Client: What surface of the target does this nanobody cover?

Consultant: A largely helical face of a DUF1841 family protein from Betaproteobacteria, where hydrophobic side chains lie among polar and charged ones. All structures and binding effects here come from computation rather than measurement.

Client: The target sequence is: MKEYNPESAPEPESWLELDEQERLLLVERYHRLERIKLPNLTMHALFHTIVENQIASNLEPVVGAVERLMKEGLSRHDAVHAVGSVVAEHLFELLKNKPDDDAATTQARYNAAVERLNATSWRGGQR

The starting nanobody is: DVQLQASGGGSVQAGGSLRLSCVASQNFLGTAFLGWYRQVPGSQRERVALINRDNTEYAGSVEGRFTISRDNAKNSIYLQMNNLKPEDSAVYYCRAVNSLSYWGQGTQVTVSS

Structure prediction before any mutation:
Amino acid sequence: MKEYNPESAPEPESWLELDEQERLLLVERYHRLERIKLPNLTMHALFHTIVENQIASNLEPVVGAVERLMKEGLSRHDAVHAVGSVVAEHLFELLKNKPDDDAATTQARYNAAVERLNATSWRGGQR
Amino acid sequence: DVQLQASGGGSVQAGGSLRLSCVASQNFLGTAFLGWYRQVPGSQRERVALINRDNTEYAGSVEGRFTISRDNAKNSIYLQMNNLKPEDSAVYYCRAVNSLSYWGQGTQVTVSS
Repeated sequence: MKEYNPESAPEPESWLELDEQERLLLVERYHRLERIKLPNLTMHALFHTIVENQIASNLEPVVGAVERLMKEGLSRHDAVHAVGSVVAEHLFELLKNKPDDDAATTQARYNAAVERLNATSWRGGQR
Repeated sequence: DVQLQASGGGSVQAGGSLRLSCVASQNFLGTAFLGWYRQVPGSQRERVALINRDNTEYAGSVEGRFTISRDNAKNSIYLQMNNLKPEDSAVYYCRAVNSLSYWGQGTQVTVSS
């Protein structure tokens, strides 16, 4: 895979065969070439890549959320970013001093946050 | 499916060094936040060291003595532990975090006076 465009979902097998660092570089390159101004491009590319990994792995709450957000009027890129904001929040919560939650509880919390996304709140909301 | 395999624990006298290793599944560590935690019986796990793409972070009790590092080509993270003290005795766990949290099996570190 030579290029990544967030408006066209990568073919799942091809995406998952790349090293994770190659996926990150493709996503970073896209944002850089499109001159997207970000306070931390590296972190944005990280969360963006995680969402694409989840889509390619057919994680149903994420696949469904992207489809729903696009029906509600977001571009695919914006829908991926909306889920990426949930990834970012979820990741930083996991990294705080926390009781040991099991994997099922952790996944359920993430899935619920993804399922609560809607396009109107995303467009209007501050992070 | 992600698995983490921790190793390198053992017994050492105070002032000694150990290096812990943790090997992950292929194509995993590039997007993960990675850490080492430790647990003494009867206590909660405490974070010892954390590494992401940009930064490292250490618990105050180990700063200057422990170094976390990673080798993405080997899907591995390491904890170099120098100037070990008896209070460093614990079971050490590696952890990888992206949208889920994955734990390695613990490896025992015992530091004698």

Numbering runs sequentially along each chain, without an antibody scheme. How do the two meet?

Consultant: In the binder's first recognition loop, CDR1, Phe33 rests against target Met43, Leu46, Leu91 and Leu95. CDR2 reaches target Glu28 and Thr42, while CDR3 meets target Ile50, Gln54, Leu94 and Tyr110, among others. Every substitution is made in the binder, on the best design so far, called the parent.

Client: Do methionine in place of Asn27, tyrosine in place of Phe33 and arginine in place of Asn98 leave affinity intact?

Consultant: No, predicted affinity drops. In the parent, Asn27 in CDR1 grazes target Asp19 and Glu20, and Asn98 in CDR3 touches target Ile50. A tyrosine hydroxyl may suit Phe33's hydrophobic surroundings poorly, but the variant has no reliable pose and no substitution can be singled out.

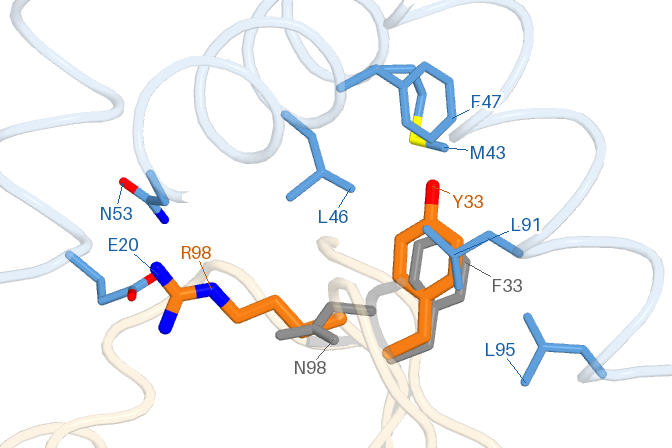
Tyrosine in place of Phe33 and arginine in place of Asn98, laid onto the parent's pose, with old side chains gray, new ones orange and target residues, including Glu20, Leu46 and Leu91, blue. Each close-up shows one of several predicted models, with close polar atoms joined by dashes; the text follows the consensus of the predictions, so the two can differ.

Client: Does the design with phenylalanine in place of Asn52 lose affinity?

Consultant: No, predicted affinity is preserved. Asn52 in CDR2 has no lasting contact, whereas the ring lies against target Thr42, Met43 and Leu46, and binder Tyr37 picks up target Pro99. However, contacts with target Thr49 and Leu91 disappear, perhaps cancelling the gain. The parent stays.

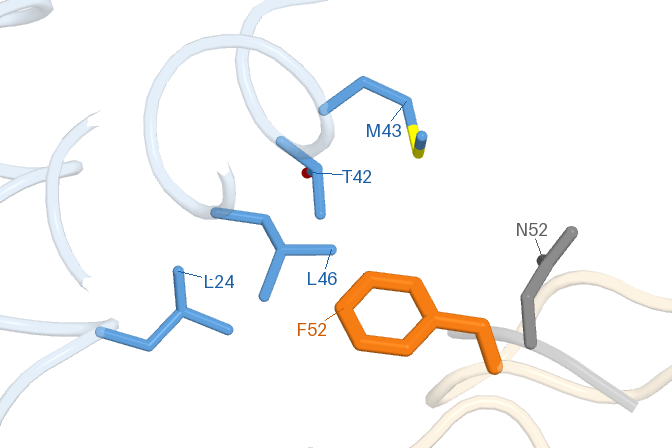
Phenylalanine in place of Asn52, near target Thr42, Met43 and Leu46.

Client: If built, would a design with lysine in place of Ser99 beat the parent?

Consultant: Probably not; it is predicted to fall short. Ser99 in CDR3 hydrogen-bonds to target Gln54 and, through the backbone, His90, and touches Tyr110. A long, charged side chain may fit that arrangement badly, though its placement is uncertain.

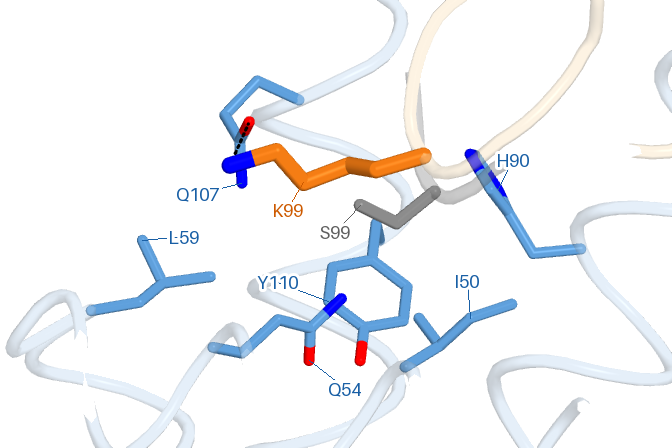
Lysine in place of Ser99, near target Gln54, His90 and Tyr110.

Client: Is isoleucine in place of Asn98 worth pursuing?

Consultant: No, it is expected to bind worse. Asn98 touches target Ile50, so a hydrophobic replacement seems reasonable, yet no dependable complex emerges. Branching near the backbone might disturb the loop.

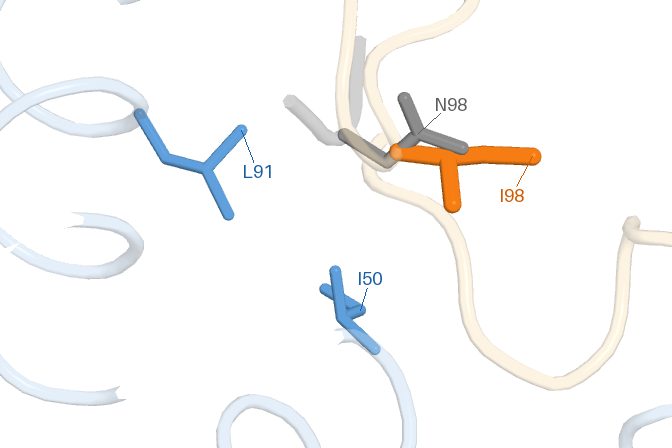
Isoleucine in place of Asn98, near target Ile50 and Leu91.

Client: True or false: a design with glutamate in place of Arg53 would outperform the parent.

Consultant: False, it is predicted to underperform. Arg53 in CDR2 forms a salt bridge with target Glu28 and a hydrogen bond to the backbone of target Thr42. The new pose is unresolved, but reversing the charge plausibly turns attraction into repulsion.

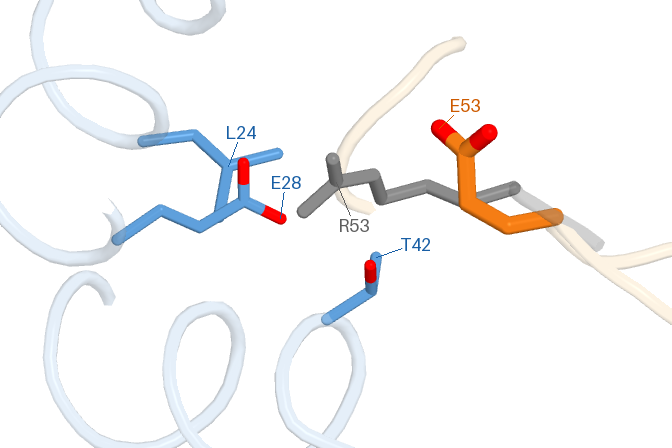
Glutamate in place of Arg53, near target Leu24, Glu28 and Thr42.

Client: Does leucine in place of Phe33 leave affinity intact?

Consultant: No, computed affinity drops, and the binder cannot be placed reliably. Leucine is still hydrophobic, but probably too small to span target Met43, Leu46, Leu91 and Leu95 as the ring does.

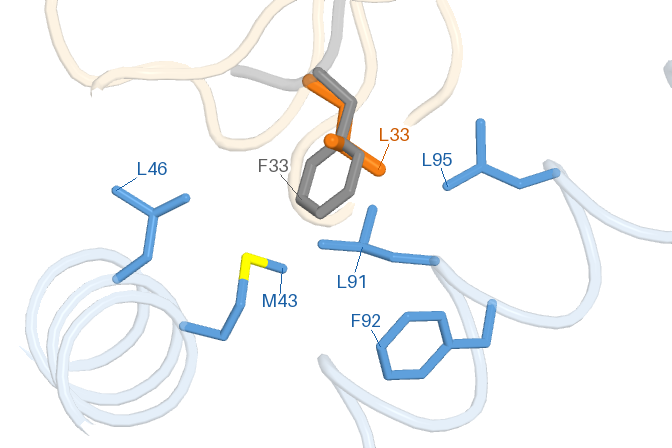
Leucine in place of Phe33, near target Met43, Leu46, Leu91 and Leu95.

Client: Does the design with valine in place of Leu50 lose affinity?

Consultant: Yes, a loss is predicted. Leu50 in CDR2 leans on target Leu95. The shorter valine may not reach it, although there is no trustworthy structure to confirm that.

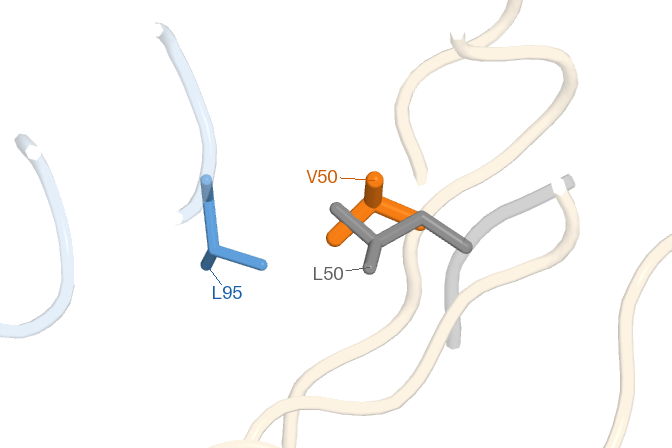
Valine in place of Leu50, near target Leu95.

Client: Would a design with alanine in place of Gly30, leucine in place of Phe33 and asparagine in place of Ser99 beat the parent?

Consultant: Probably not; its modelled binding falls short, with no settled pose. Gly30 in CDR1 only brushes target Glu20, Gln21 and Leu24, while Ser99 supplies hydrogen bonds. The leucine is unfavorable alone, so the effects of the other two remain unknown.

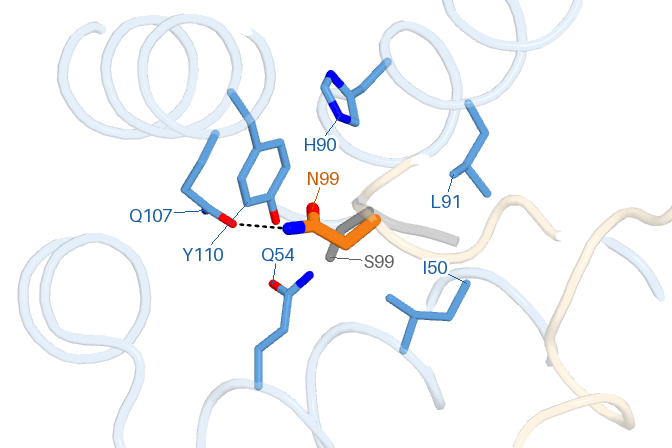
Asparagine in place of Ser99, near target Gln54, His90 and Tyr110.

Client: Is a design with tyrosine in place of Arg53, isoleucine in place of Val97 and histidine in place of Ser99 worth pursuing?

Consultant: Yes, it is predicted to bind far better, and it becomes the parent. Tyr53 gives up the salt bridge and lies against target Leu24 and Thr42. Ile97 in CDR3 meets target Leu91, Leu94 and Leu95, as valine does. His99 loses the backbone bond to target His90 but keeps the bond to Gln54, with its ring against Gln54 and Tyr110. Elsewhere, binder Leu100 gains target Thr106, and binder Thr31 loses target Leu24. Fuller packing may explain the gain, but the credit belongs to the set.

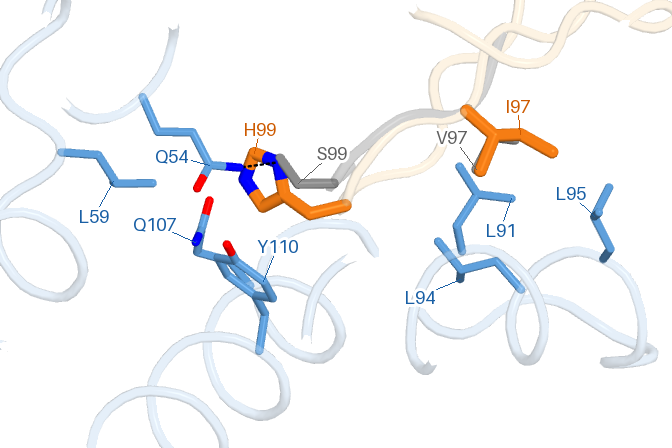
Histidine in place of Ser99 and isoleucine in place of Val97, near target Gln54, Leu94, Leu95 and Tyr110.

Client: True or false: a design with lysine in place of Asn98 would outperform this new parent.

Consultant: True, it is predicted to bind better. Lys98 keeps the contact with target Ile50 and adds a salt bridge to target Glu20. A flexible carbon chain with a charged tip seems to serve both neighbors, as isoleucine cannot. Binder Thr31 also gains a backbone hydrogen bond to target Glu20, and binder His99 a hydrogen bond to target Gln107. The lysine is carried forward.

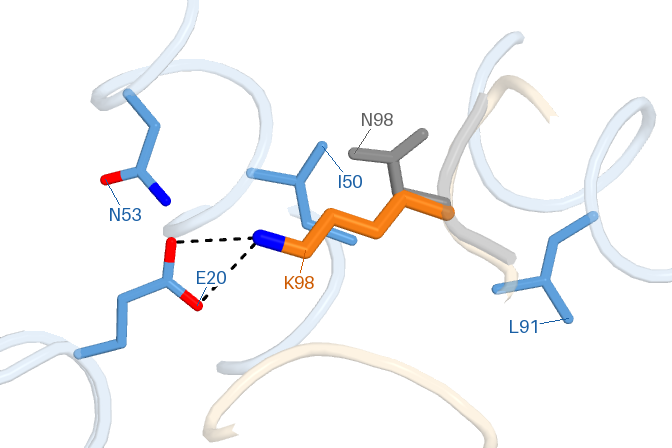
Lysine in place of Asn98, near target Glu20 and Ile50.

Client: Does asparagine in place of Tyr53 leave affinity intact?

Consultant: Yes, predicted affinity is about the same. Asparagine only skims target Leu24 and Thr42, so the ring's packing there appears to contribute little. The parent keeps its tyrosine.

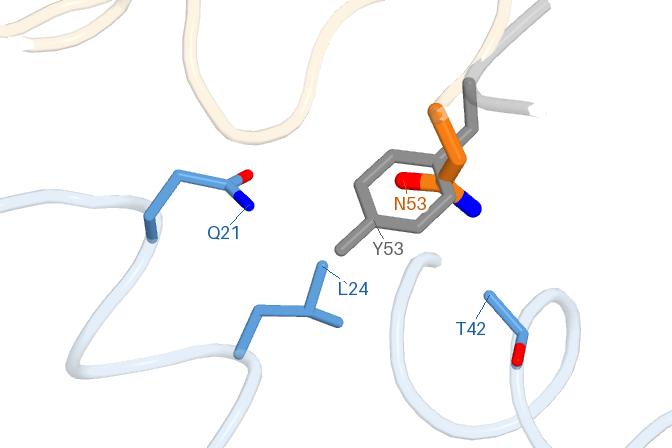
Asparagine in place of Tyr53, near target Gln21, Leu24 and Thr42.

Client: Does the design with arginine in place of Tyr53, asparagine in place of Lys98 and phenylalanine in place of His99 lose affinity?

Consultant: Yes, the predicted loss is large. Arg53 regains target Glu28, but Asn98 loses the salt bridge to target Glu20. Phe99 lies against target Ile50, His90 and Tyr110, yet cannot make histidine's hydrogen bonds to Gln54 and Gln107. Binder Asn27 also loses the hold it has in the parent on target Leu18, Asp19 and Glu20. These losses seem to outweigh the gains, which include new contacts from binder Gln44 and Asp54.

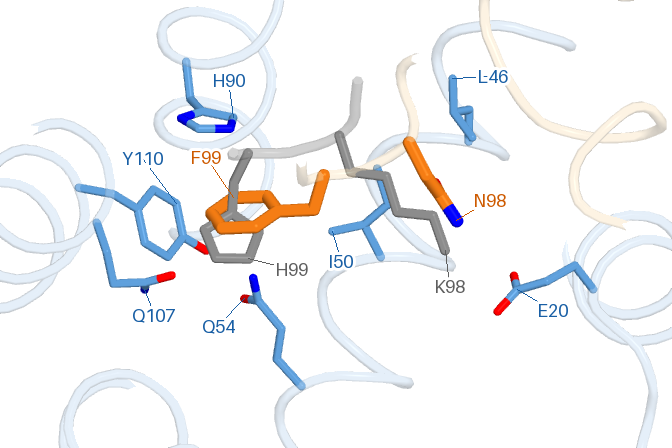
Phenylalanine in place of His99 and asparagine in place of Lys98, near target Glu20, Gln54, Gln107 and Tyr110.

Client: If built, would a design with methionine in place of Phe33, histidine in place of Lys98 and histidine in place of Leu100 beat the parent?

Consultant: Probably not; it is expected to fall far short. It alters the central ring, the partner of target Glu20, and the CDR3 contact with target Thr106 and Gln107 all at once. Without a credible pose, the blame cannot be divided.

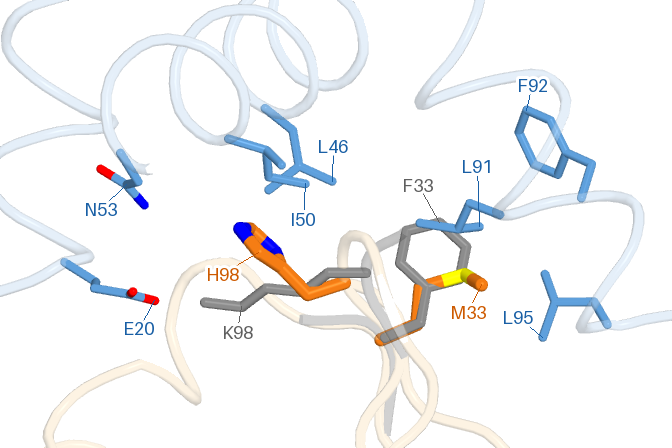
Methionine in place of Phe33 and histidine in place of Lys98, laid onto the parent's pose near target Glu20, Leu46 and Leu91.

Client: Is a design with asparagine in place of Arg95, methionine in place of Ile97 and arginine in place of Lys98 worth pursuing?

Consultant: No, its computed binding is far worse. Met97 still meets target Leu94 and Leu95, and Arg98 still pairs with target Glu20. Asn95 in CDR3, however, loses arginine's salt bridge to target Asp100 and its hydrogen bond to the backbone of target Leu94. Binder Asn27 lets go too. Losing Arg95 is a plausible cause, though it is not isolated.

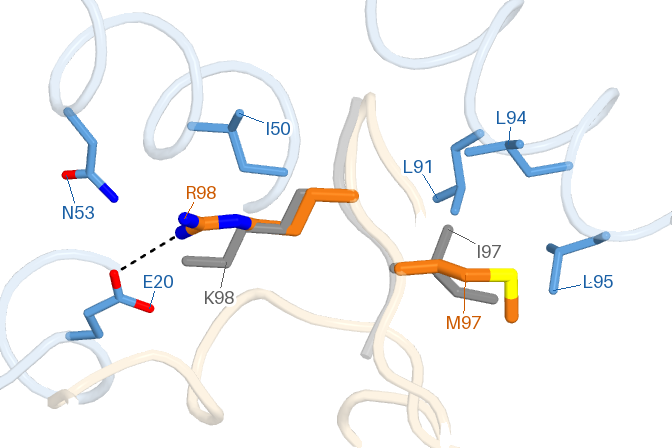
Arginine in place of Lys98 and methionine in place of Ile97, near target Glu20, Ile50, Leu94 and Leu95.

Client: True or false: a design with phenylalanine in place of Gly30 would outperform the parent.

Consultant: False, it is predicted to underperform badly, with no clear binding mode. Gly30 makes only glancing contact with target Glu20, Gln21, Leu24 and Leu46, but that need not mean there is room for a ring. The loop may also need glycine's flexibility.

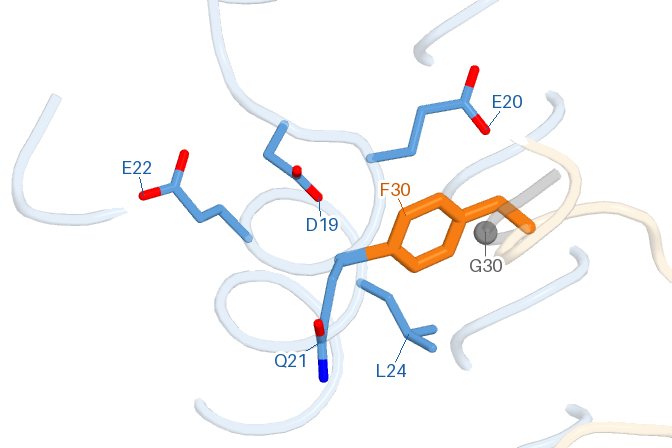
Phenylalanine in place of Gly30, near target Glu20, Gln21 and Leu24.

Client: Does alanine in place of His99 leave affinity intact?

Consultant: No, predicted affinity drops sharply. Alanine still touches target Tyr110 and recovers the backbone bond to target His90, but the hydrogen bonds to target Gln54 and Gln107 vanish. This single substitution shows that histidine matters in the modelled parent, probably because it reaches both glutamines while filling the space beside them.

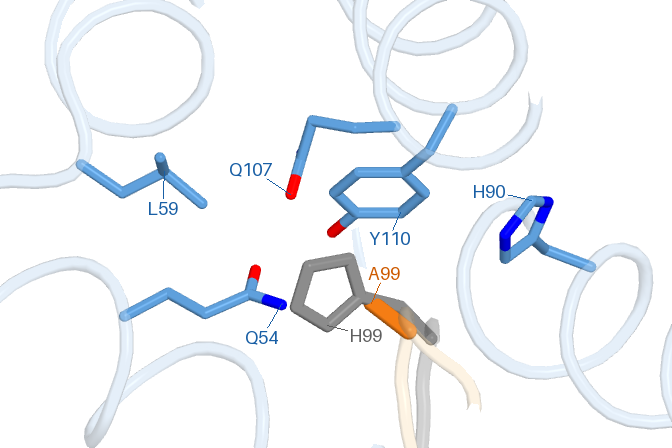
Alanine in place of His99, near target Gln54, Gln107 and Tyr110.

Client: Does the design with lysine in place of Ile97 lose affinity?

Consultant: Yes, a large loss is predicted. Ile97 sits against target Leu94 and Leu95, which offer a charged side chain no partner. The cost of burying that charge is a likely reason, though the variant's geometry is uncertain.

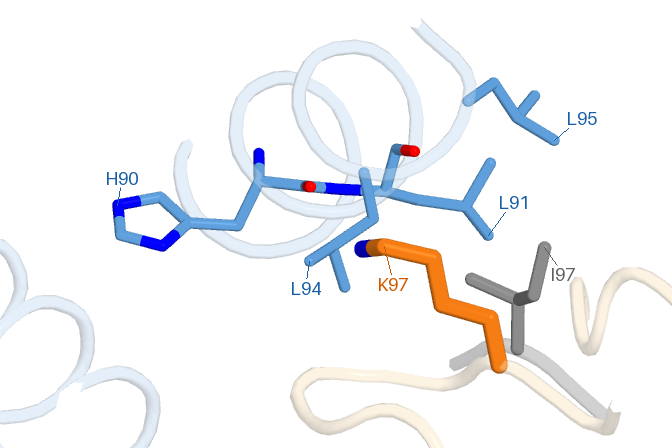
Lysine in place of Ile97, laid onto the parent's pose near target Leu91, Leu94 and Leu95.

Client: Would a design with glycine in place of Thr31, glycine in place of Tyr53 and asparagine in place of Lys98 beat the parent?

Consultant: Probably not; its expected binding is far weaker. Thr31 in CDR1 hydrogen-bonds to target Glu20 and touches Leu46 and Thr49, and glycine retains almost none of that. Gly53 makes no stable contact, Asn98 lacks the salt bridge, and binder Asn27 detaches. Together, the substitutions strip away the bonds around target Glu20, which may account for the drop.

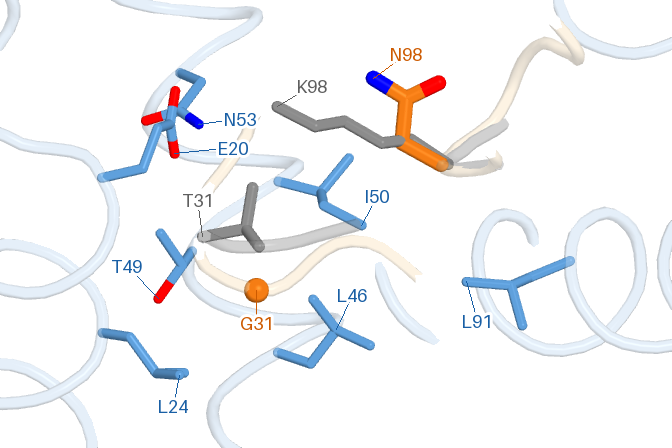
Glycine in place of Thr31 and asparagine in place of Lys98, near target Glu20, Leu46, Thr49 and Ile50.

Client: Is a design with glutamine in place of Gly30, leucine in place of Phe33 and isoleucine in place of Leu50 worth pursuing?

Consultant: No, it is predicted to bind far worse. It adds bulk beside target Glu20 and Gln21 and reshapes two side chains that meet target Leu95. Leucine at position 33 is already unfavorable in the starting design, but with no convincing complex, each substitution's share is unclear.

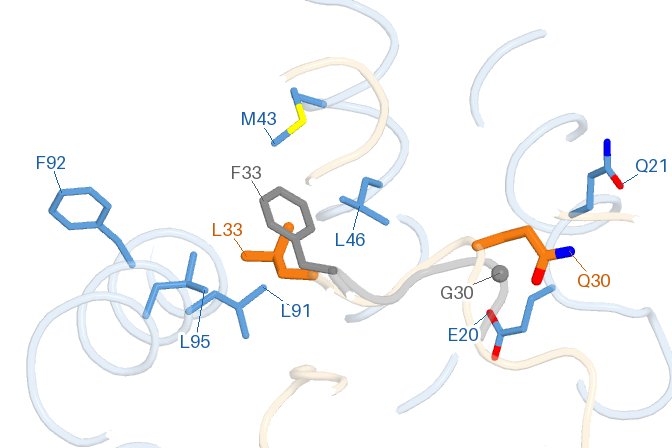
Leucine in place of Phe33 and glutamine in place of Gly30, near target Glu20, Gln21, Leu46 and Leu95.

Client: Which design comes out best overall?

Consultant: The one with tyrosine in place of Arg53, isoleucine in place of Val97, lysine in place of Asn98 and histidine in place of Ser99. It is predicted to bind far better than the start, with moderate confidence in the modelled interface.

Its sequence is: DVQLQASGGGSVQAGGSLRLSCVASQNFLGTAFLGWYRQVPGSQRERVALINYDNTEYAGSVEGRFTISRDNAKNSIYLQMNNLKPEDSAVYYCRAIKHLSYWGQGTQVTVSS

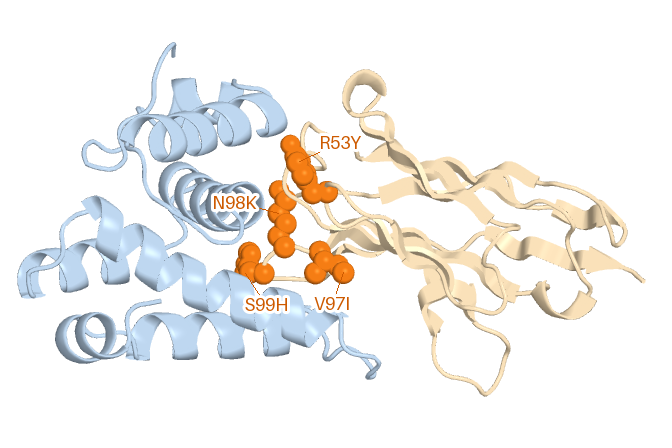
The whole final complex, with the target pale blue, the binder pale orange and the side chains that differ from the start as orange spheres.

Client: So what does this target want from a binder?

Consultant: The predictions favor a hydrophobic center, with binder Phe33, Leu50 and Ile97 gathered around target Leu95 and its neighbors. Around that center they favor well-matched polar groups. Binder His99 bonds to target Gln54 and Gln107, and binder Lys98 pairs with target Glu20, supported by binder Thr31 and Asn27. Binder Arg95 facing target Asp100 also looks worth keeping, though the evidence for positions 27, 31 and 95 comes only from contacts and combined substitutions.

Binder position 53 is more forgiving, accepting tyrosine or asparagine, while a ring at 52 brings no net gain. The predictions argue against glutamate at 53, bulk at 30, smaller side chains at 33 or 50, lysine at 97, isoleucine at 98, and alanine or lysine at 99.